# Tuning a nanobody against NifU

The target is the nitrogen fixation protein NifU from Carnobacteriaceae.

Target sequence: MGLSKLDQLYRQVILDHSQHPHHYGKLDESTRTIELNNPTCGDVIQLHFLIEDDRITDIRFSGHGCTISKASASMMTDLMVGKTLEEALQLEKQFSLLVQGEEVQDVEELGDAVLLSGVAKFPARIKCATLSWKALEKALAE

Starting nanobody, numbered sequentially rather than by an antibody scheme: DVQLQESGGGLVQAGGSLRLSCAASGSIDTFYVIGWWRQAPGKEREFVARIILRSTINLADSVKGRFTISIDSAENTLALQMNRLKPEDTAVYYCFAFRSTSYWGQGTQVTVSS

A model of the two together, with the target as the first chain:
């Protein structure tokens, strides 16, 4: 299998996350909520958290966005369920390094979000990829 | 479920070379991360080398310039070429792969005598 066929396989995973997003929607009762937008492309994300004992027990997202922003949110919410706030913020820092093209130590901890490492080649796409992660950082930073 | 099997370990004199191989039961090309870790007696398992998305190669500082990681797509194997081996390289070497979960091989012993 050549490299371009592998690239298409990875793109199909990204597309599947965008078209069938994991953890999409809202929570009836939430501990925290946040909305963040990217004025450059018009993407908007809303996050809803259920947090118990400094641990994310549920997280949902909604909003409007491009394929990359929705796929990134779906991947991020998959990753963050069950994480402590400290773990979640550390994963956000690692993801930020990844999309900037920096070496990430335990890269597999990012799960499917590893597939978004290619956006480092396309600076305009970095903002799309990071929107949900920045929303998480803002919601959890205090 | 994916099975990983290492081979190529053994006893070698310091300054020598070994080539490790890792065979996968499924297509090795589908993993996001594939690589090698090692564990010396009484120490924690440590990173050696990895390939991310078939494009980015990282090597631990202790092995840079001596070890080379590669994929042989025709044989569906991951390889680690280890040159200028030192006694400090003595360890069990584990093949590692990640797509949605992590898979580990059973390990192969590399012993470098002084």
């Amino acid at each position: 299998m050549g490299l371009s066929k592998l690239d298409q396989l990875y793109r199909q995973v990204i597309l599947d996350h965008s078209q069938h997003p994991h953890h999409y929607g809202k929570l009836d009762e939430s501990t925290r909520t946040i909305e963040l937008n990217n004025p450059t492309c018009g993407d908007v994300i809303q996050l809803h958290f259920l947090i118990e004992d400094d641990r994310i027990t549920d997280i949902r997202f909604s909003g409007h966005g491009c394929t990359i922003s929705k796929a990134s949110a779906s991947m991020m919410t998959d990753l963050m369920v069950g994480k402590t706030l400290e773990e979640a913020l550390q994963l956000e820092k690692q993801f930020s390094l990844l999309v900037q093209g920096e070496e990430v130590q335990d890269v597999e901890e990012l799960g499917d979000a590893v597939l978004l490492s290619g956006v480092a080649k396309f600076p305009a796409r970095i903002k799309c990829a990071t929107l949900s992660w920045k929303a998480l950082e803002k919601a959890l930073a205090e | 479920d994916v099975q990983l099997q290492e081979s190529g370990g053994g006893l070698v004199q310091a300054g020598g070379s070994l080539r490790l191989s890792c065979a996968a039961s499924g297509s090795i090309d589908t993993f996001y991360v594939i690589g090698w870790w090692r564990q010396a007696p009484g120490k924690e398992r440590e990173f050696v080398a990895r390939i991310i998305l078939r494009s980015t190669i990282n090597l631990a500082d202790s092995v840079k310039g001596r070890f080379t990681i590669s994929i042989d797509s025709a044989e569906n194997t991951l390889a680690l070429q280890m040159n200028r081996l030192k006694p400090e390289d003595t360890a069990v070497y584990y093949c590692f792969a990640f797509r949605s979960t992590s898979y580990w091989g059973q390990g192969t012993q590399v012993t470098v005598s002084s």

All structures and binding outcomes here are computed predictions, not measurements.

## 1. Y32W

Binder Y32, in CDR1, hydrogen-bonds to target D112 and rests against V114 and L115. With Y32W in place, the binder is predicted to roughly match the starting design, which remains the template for further replacements.

Tryptophan keeps the D112 bond and the L115 contact and reaches target L9 and V13. Both it and binder L53 lose touch with V114, so gains and losses may cancel.

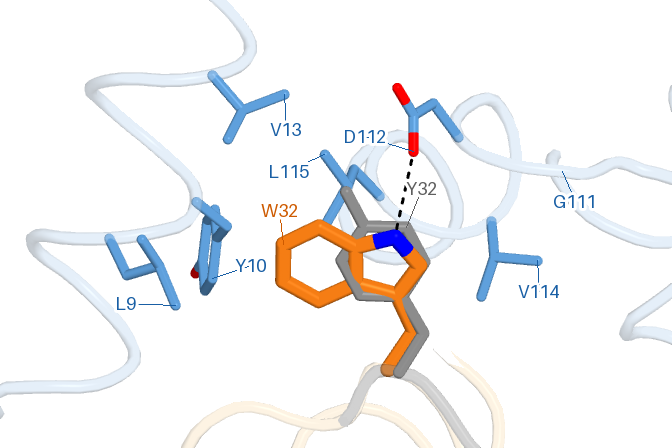
Y32W, with the old side chain in gray, the new one in orange, and target residues including L9, V13, D112 and L115 in blue. Only one of the repeated predictions is pictured each time, with dashes for its possible hydrogen bonds; some don't hold up in repeat predictions, and the text doesn't count them.

## 2. T30R

Binder T30, in CDR1, lies against target L9. T30R is expected to lower affinity for the target, so the template stays as it is.

Arginine finds no steady partner. A long, charged side chain is probably a poor neighbor for this helical leucine.

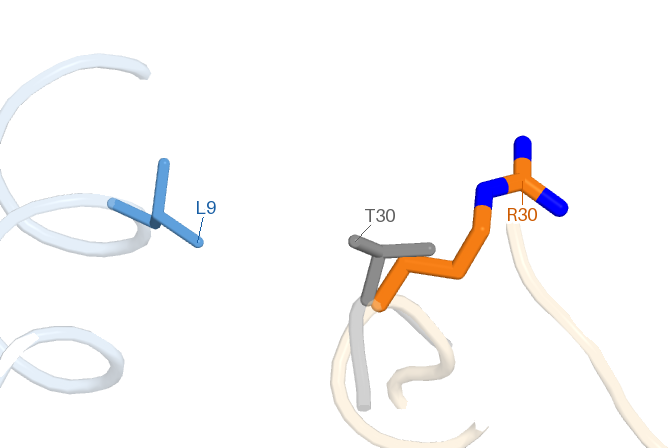
T30R beside target L9.

## 3. R54M and N58Y

In the binder's CDR2, R54 touches target L6 and N58 touches target E103. The predicted effect of R54M with N58Y is to weaken binding greatly, and neither is kept.

The variant has no reliable modeled position on the target, so there are no new contacts to read. A bulky tyrosine may fit poorly beside E103, but its effect cannot be separated from the methionine's.

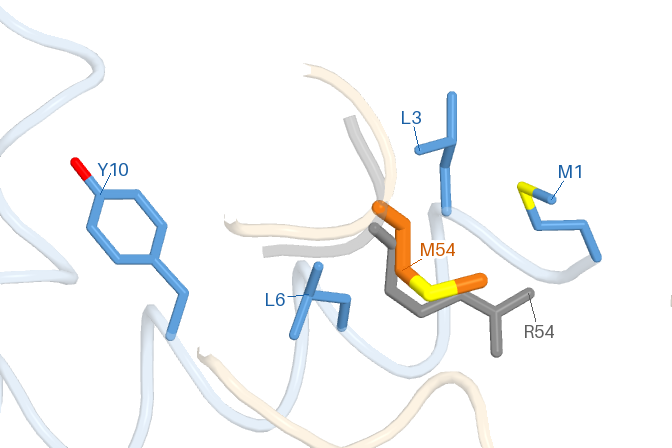
R54M near target M1, L3, L6 and Y10.

## 4. F98V

Binder F98, in CDR3, sits against target E108 and G111. F98V makes predicted binding weaker and is set aside.

Valine still touches E108 but no longer reaches G111. Binder V33, W37 and S100 gain contacts, while binder L53 loses target L115 and binder N58 loses target E103. The short, branched side chain probably covers too little of the surface left by the ring.

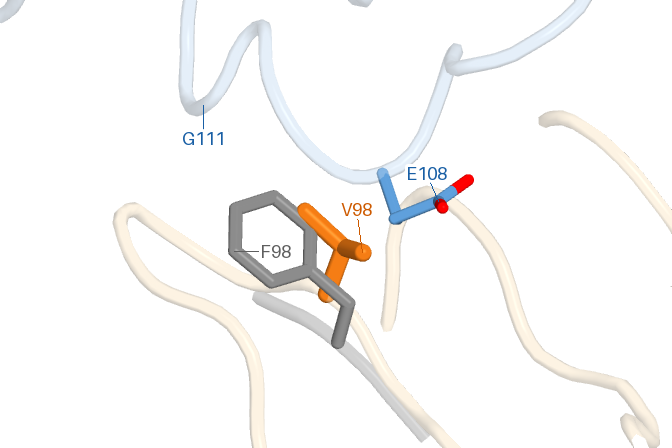
F98V beside target E108 and G111.

## 5. Y32F and I52R

Binder Y32 hydrogen-bonds to target D112, and binder I52, in CDR2, leans on target V107. Compared with the template, the variant carrying Y32F and I52R is predicted to bind far worse, and it is dropped.

No dependable complex emerges. Phenylalanine lacks tyrosine's hydrogen-bonding hydroxyl, and arginine brings a charge up against a hydrophobic valine. Either could be responsible.

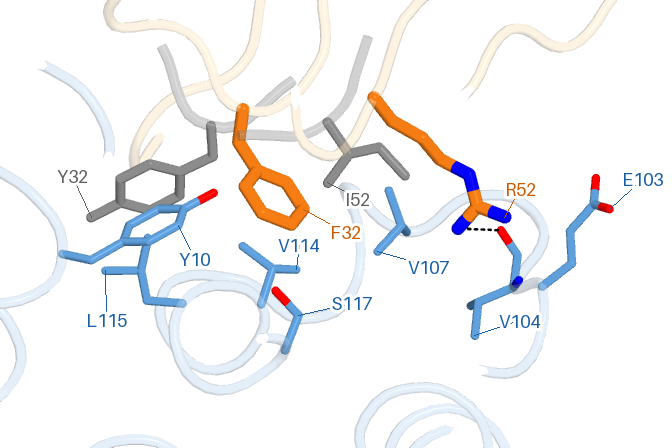
Y32F and I52R among target residues including Y10, V107, V114 and L115.

## 6. L53Q and N58Q

Binder L53, in CDR2, nestles among target Y10, V114 and L115, while binder N58 meets target E103. L53Q and N58Q are predicted to render the binder far less potent at binding the target, so the template stands.

The binder's placement becomes uncertain. A polar amide probably suits the hydrophobic patch less well than leucine does, though lengthening residue 58 may also matter.

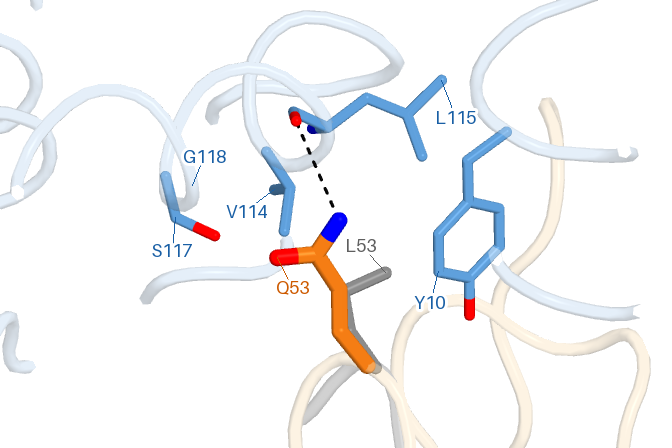
L53Q with target residues including Y10, V114 and L115.

## 7. D29M and N58T

Binder D29, in CDR1, touches target L6, and binder N58 lies by target E103. With D29M and N58T in place, the binder is predicted to underperform the template by a wide margin. Both are discarded.

The modeled complex is too uncertain to supply a reason. Methionine seems a natural neighbor for leucine, but this pairing cannot show what it would do alone.

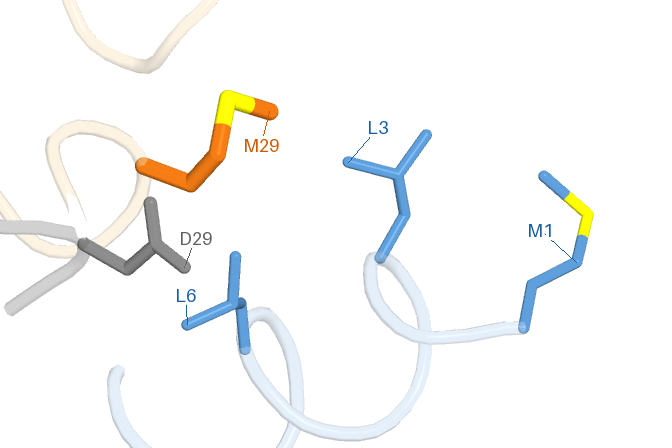
D29M near target M1, L3 and L6.

## 8. R50G

Binder R50, in CDR2, hydrogen-bonds to the backbone of target V104 and Q105 and lies along V107. R50G is expected to lower affinity sharply and is not carried forward.

The binder no longer settles into a clear position. Loops often expose backbone carbonyls, which arginine is well shaped to grip. Glycine has no side chain to do this, so the replacement probably removes an anchor.

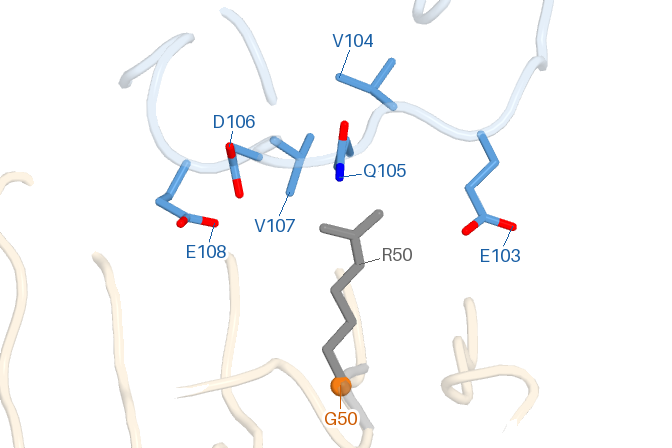
R50G, overlaid on the template's pose, beside target E103 through E108.

## 9. Y32D and R50H

Binder Y32 bonds to target D112, and binder R50 holds the target's backbone at V104 and Q105. What Y32D and R50H do to predicted binding is weaken it severely, leaving the template unchanged.

There is no trustworthy arrangement to inspect. Aspartate may be repelled by D112, and histidine is probably too short to reproduce arginine's bonds.

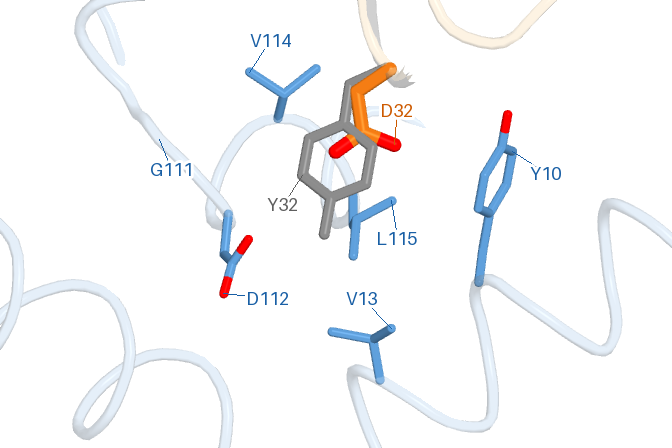
Y32D, overlaid on the template's pose, near target residues including D112, V114 and L115.

## 10. F31R and F98D

Binder F31, in CDR1, makes a backbone hydrogen bond to target Y10, and binder F98 covers target E108 and G111. F31R and F98D together make computed binding much weaker, and neither is retained.

The model cannot place this variant with confidence. Aspartate next to the acidic target residues E108 and E109 is a plausible cause, although arginine could also disturb CDR1.

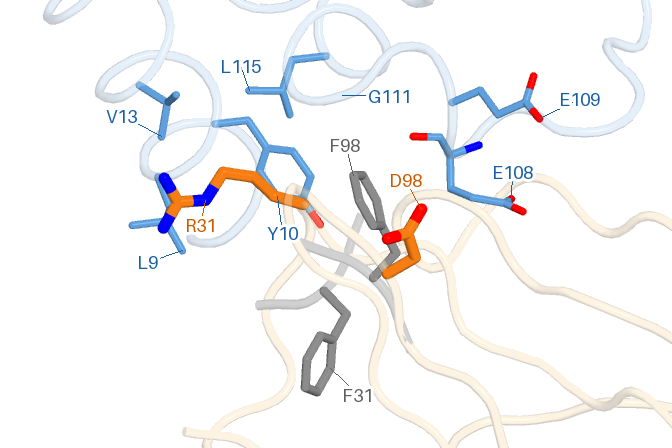
F31R and F98D, overlaid on the template's pose, with target residues including Y10, E108, E109 and G111.

## 11. R50S

This replacement again concerns binder R50, the partner of target V104, Q105 and V107. Set against the template, the R50S variant is predicted to bind far worse, so arginine stays.

As with glycine, no clear binding mode appears. Serine can donate a hydrogen bond, which suggests that polarity is not enough without arginine's reach or charge.

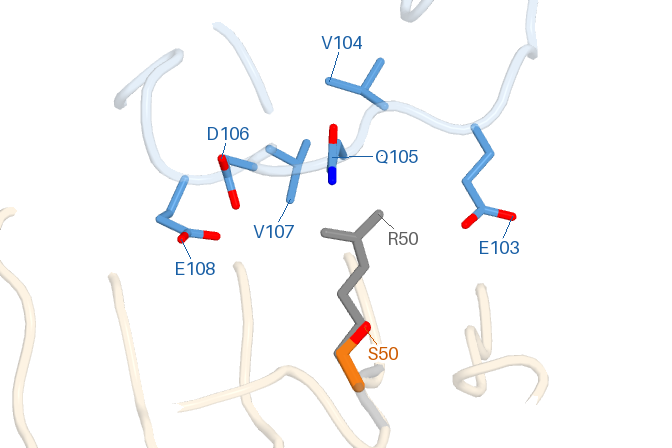
R50S, overlaid on the template's pose, beside target E103 through E108.

## 12. Y32H and F98L

Binder Y32 contacts target D112, V114 and L115, and binder F98 contacts target E108 and G111. Y32H and F98L are predicted to render the binder less potent at binding the target and are not adopted.

Both new side chains keep the old partners. Binder W37 gains a contact with target E108 and binder R50 gains a salt bridge to it, but binder V33, L53 and N58 lose target V107, L115 and E103, respectively. The smaller side chains may shift the binder into a poorer overall fit.

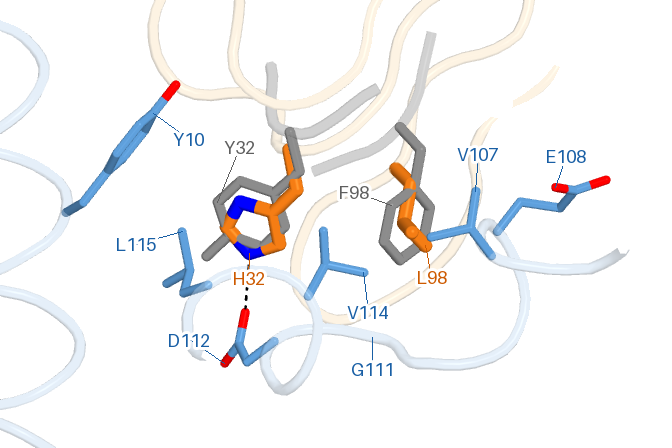
Y32H and F98L with target residues including E108, G111, D112 and L115.

## 13. I52V and N58S

Binder I52 rests on target V107, and binder N58 on target E103. With I52V and N58S in place, the binder is predicted to fall far short of the template, which is retained.

Both replacements look mild, yet the complex loses its defined arrangement. Shortening both side chains may loosen CDR2's fit. Position 58 also changes in variants 3, 6 and 7, which casts suspicion on it without isolating it.

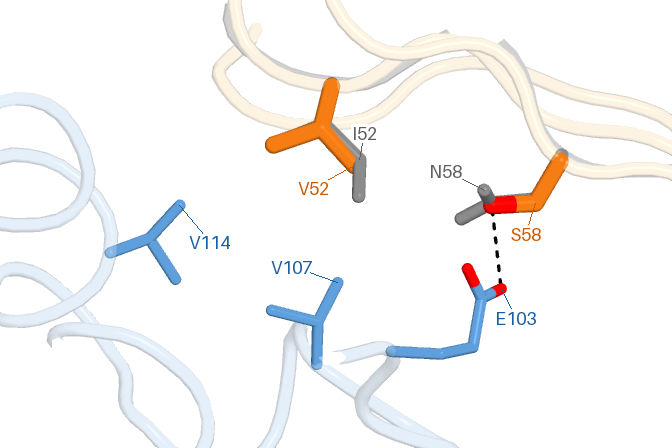
I52V and N58S near target E103, V107 and V114.

## 14. Y32W and T101R

Binder Y32 meets target D112, V114 and L115, whereas binder T101, in CDR3, has no steady target contact. Y32W with T101R is expected to raise affinity, and this variant becomes the template.

W32 keeps the D112 hydrogen bond and spreads over target L9, Y10, V13 and L115. Binder L53 gains a backbone hydrogen bond to Y10. Since Y32W alone is about neutral, T101R appears to help, at least alongside tryptophan. R101 has no steady contact to explain this, though longer-range attraction to the acidic target surface is possible.

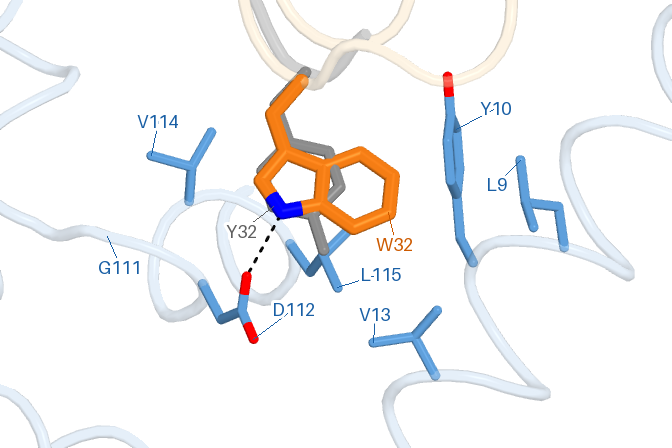
Y32W among target residues including L9, Y10, V13, D112 and L115.

## 15. R54G and F98R

In the new template, binder R54 touches target L6, and binder F98 touches target E108 and G111. The predicted effect of R54G with F98R is to strengthen binding, so both join the template.

G54 only grazes target Y10, while R98 hydrogen-bonds to the backbone of target E108. Binder V33 and framework residue W37 now also touch E108, and binder R50 forms a salt bridge with it. Binder D29, V33 and L53 give up target L6, V107 and L115, respectively. Closer engagement of E108 probably outweighs these losses, but neither replacement can take sole credit.

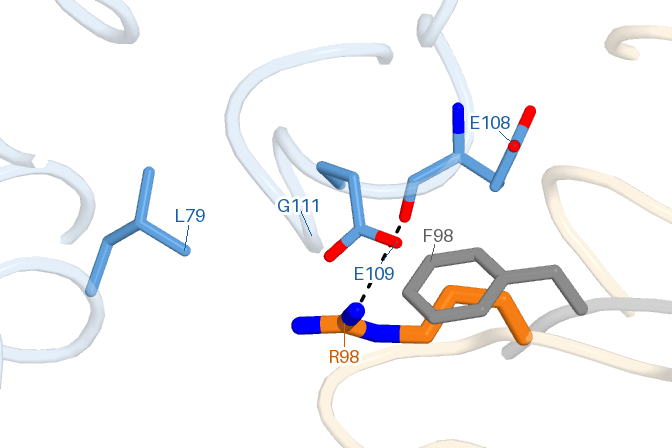
F98R near target L79, E108, E109 and G111.

## 16. T30N

Binder T30 still rests against target L9. T30N makes predicted binding stronger and enters the template.

Asparagine merely brushes L9, but binder D29 regains target L6 and binder R98 settles against target E108. Close contact with L9 therefore seems dispensable here, and the trouble with T30R may have been size or charge. A small, neutral, polar residue may let CDR1 seat better.

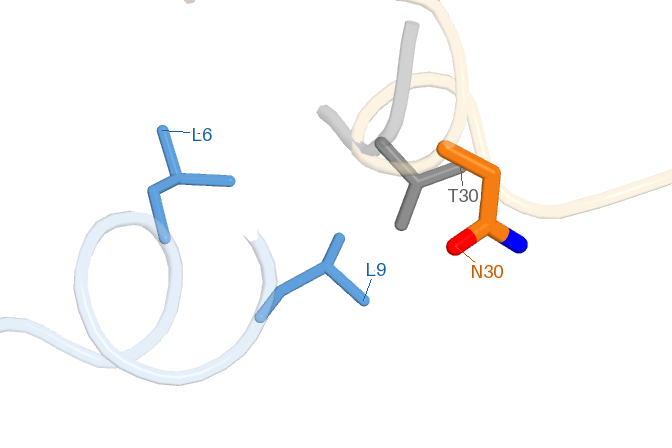
T30N beside target L6 and L9.

## 17. R50L and R98N

Binder R50 now grips the target loop and forms a salt bridge with E108. Binder R98 bonds to that glutamate's backbone and touches target G111. Compared with the template, the variant carrying R50L and R98N is predicted to bind far worse, and both arginines stay.

The model yields no convincing complex. Leucine cannot make R50's polar bonds, asparagine has much less reach than arginine, and losing both positive charges probably leaves E108 poorly matched.

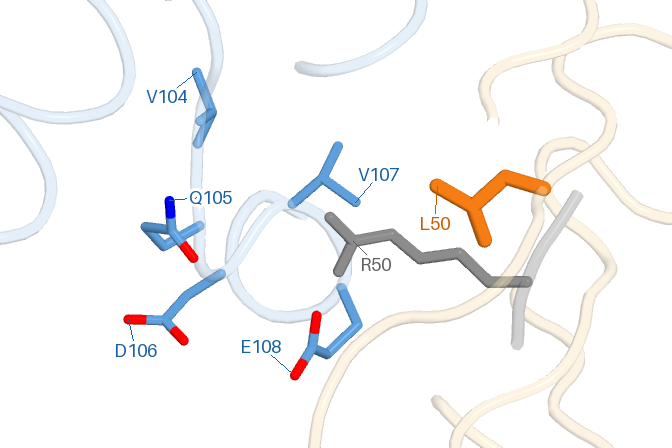
R50L beside target V104 through E108.

## 18. L53N and R98L

Binder L53 lies against target Y10 and V114, with a backbone hydrogen bond to Y10, while binder R98 engages target E108 and G111. L53N and R98L are predicted to render the binder far less potent at binding the target, and neither is kept.

Where this variant would sit is unclear. It puts a polar residue on a hydrophobic patch and a hydrophobic one where a side chain could donate hydrogen bonds, and either mismatch could contribute.

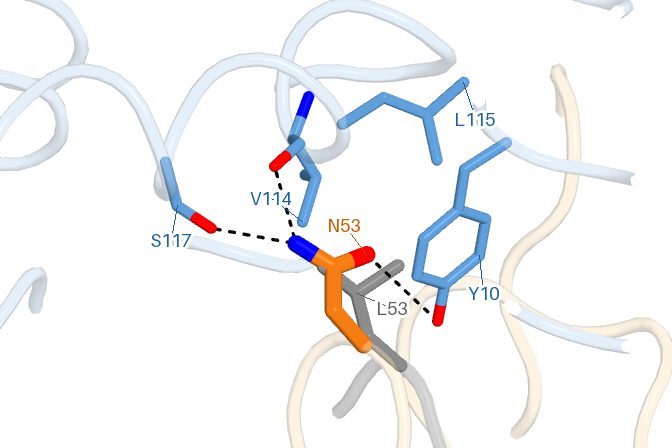
L53N near target Y10, V114, L115 and S117.

## The resulting design

The best design is variant 16, which carries T30N, Y32W, R54G, F98R and T101R. It is predicted to bind far better than the starting nanobody, and its interface is modeled with confidence.

Final sequence: DVQLQESGGGLVQAGGSLRLSCAASGSIDNFWVIGWWRQAPGKEREFVARIILGSTINLADSVKGRFTISIDSAENTLALQMNRLKPEDTAVYYCFARRSRSYWGQGTQVTVSS

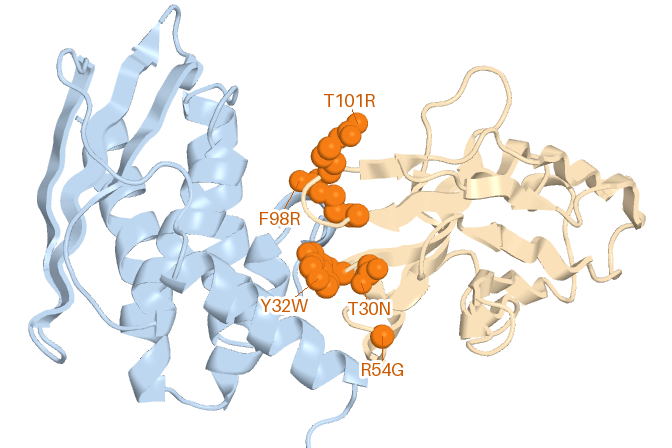
The whole final complex, with the target in pale blue, the binder in pale orange and the side chains that differ from the start as orange spheres.

## What this target wants from a binder

The predictions favor positive, hydrogen-bonding side chains around target E108. Binder R50 is the clearest requirement, linking that glutamate to the backbone of target V104 and Q105. Arginine also suits binder position 98, at least together with G54, while binder V33, W37 and F96 complete the surroundings of E108.

On the target's hydrophobic surface, the predictions favor large nonpolar or aromatic partners. Binder W32 covers target Y10, V13, V114 and L115 while hydrogen-bonding to D112, which also bonds to the backbone of binder S100. Binder I52 and L53 supply aliphatic contacts, the former with target V107 and the latter with Y10 and V114. At the binder's periphery, D29 touches target L6, asparagine is favored at position 30, and arginine at 101 is favored alongside W32.

The predictions argue against shortening R50, or placing arginine at binder position 30 or valine at 98. With less certainty, because the evidence comes from paired replacements, they also disfavor aspartate at 32 or 98, polar residues at 53, and changes to I52 or N58.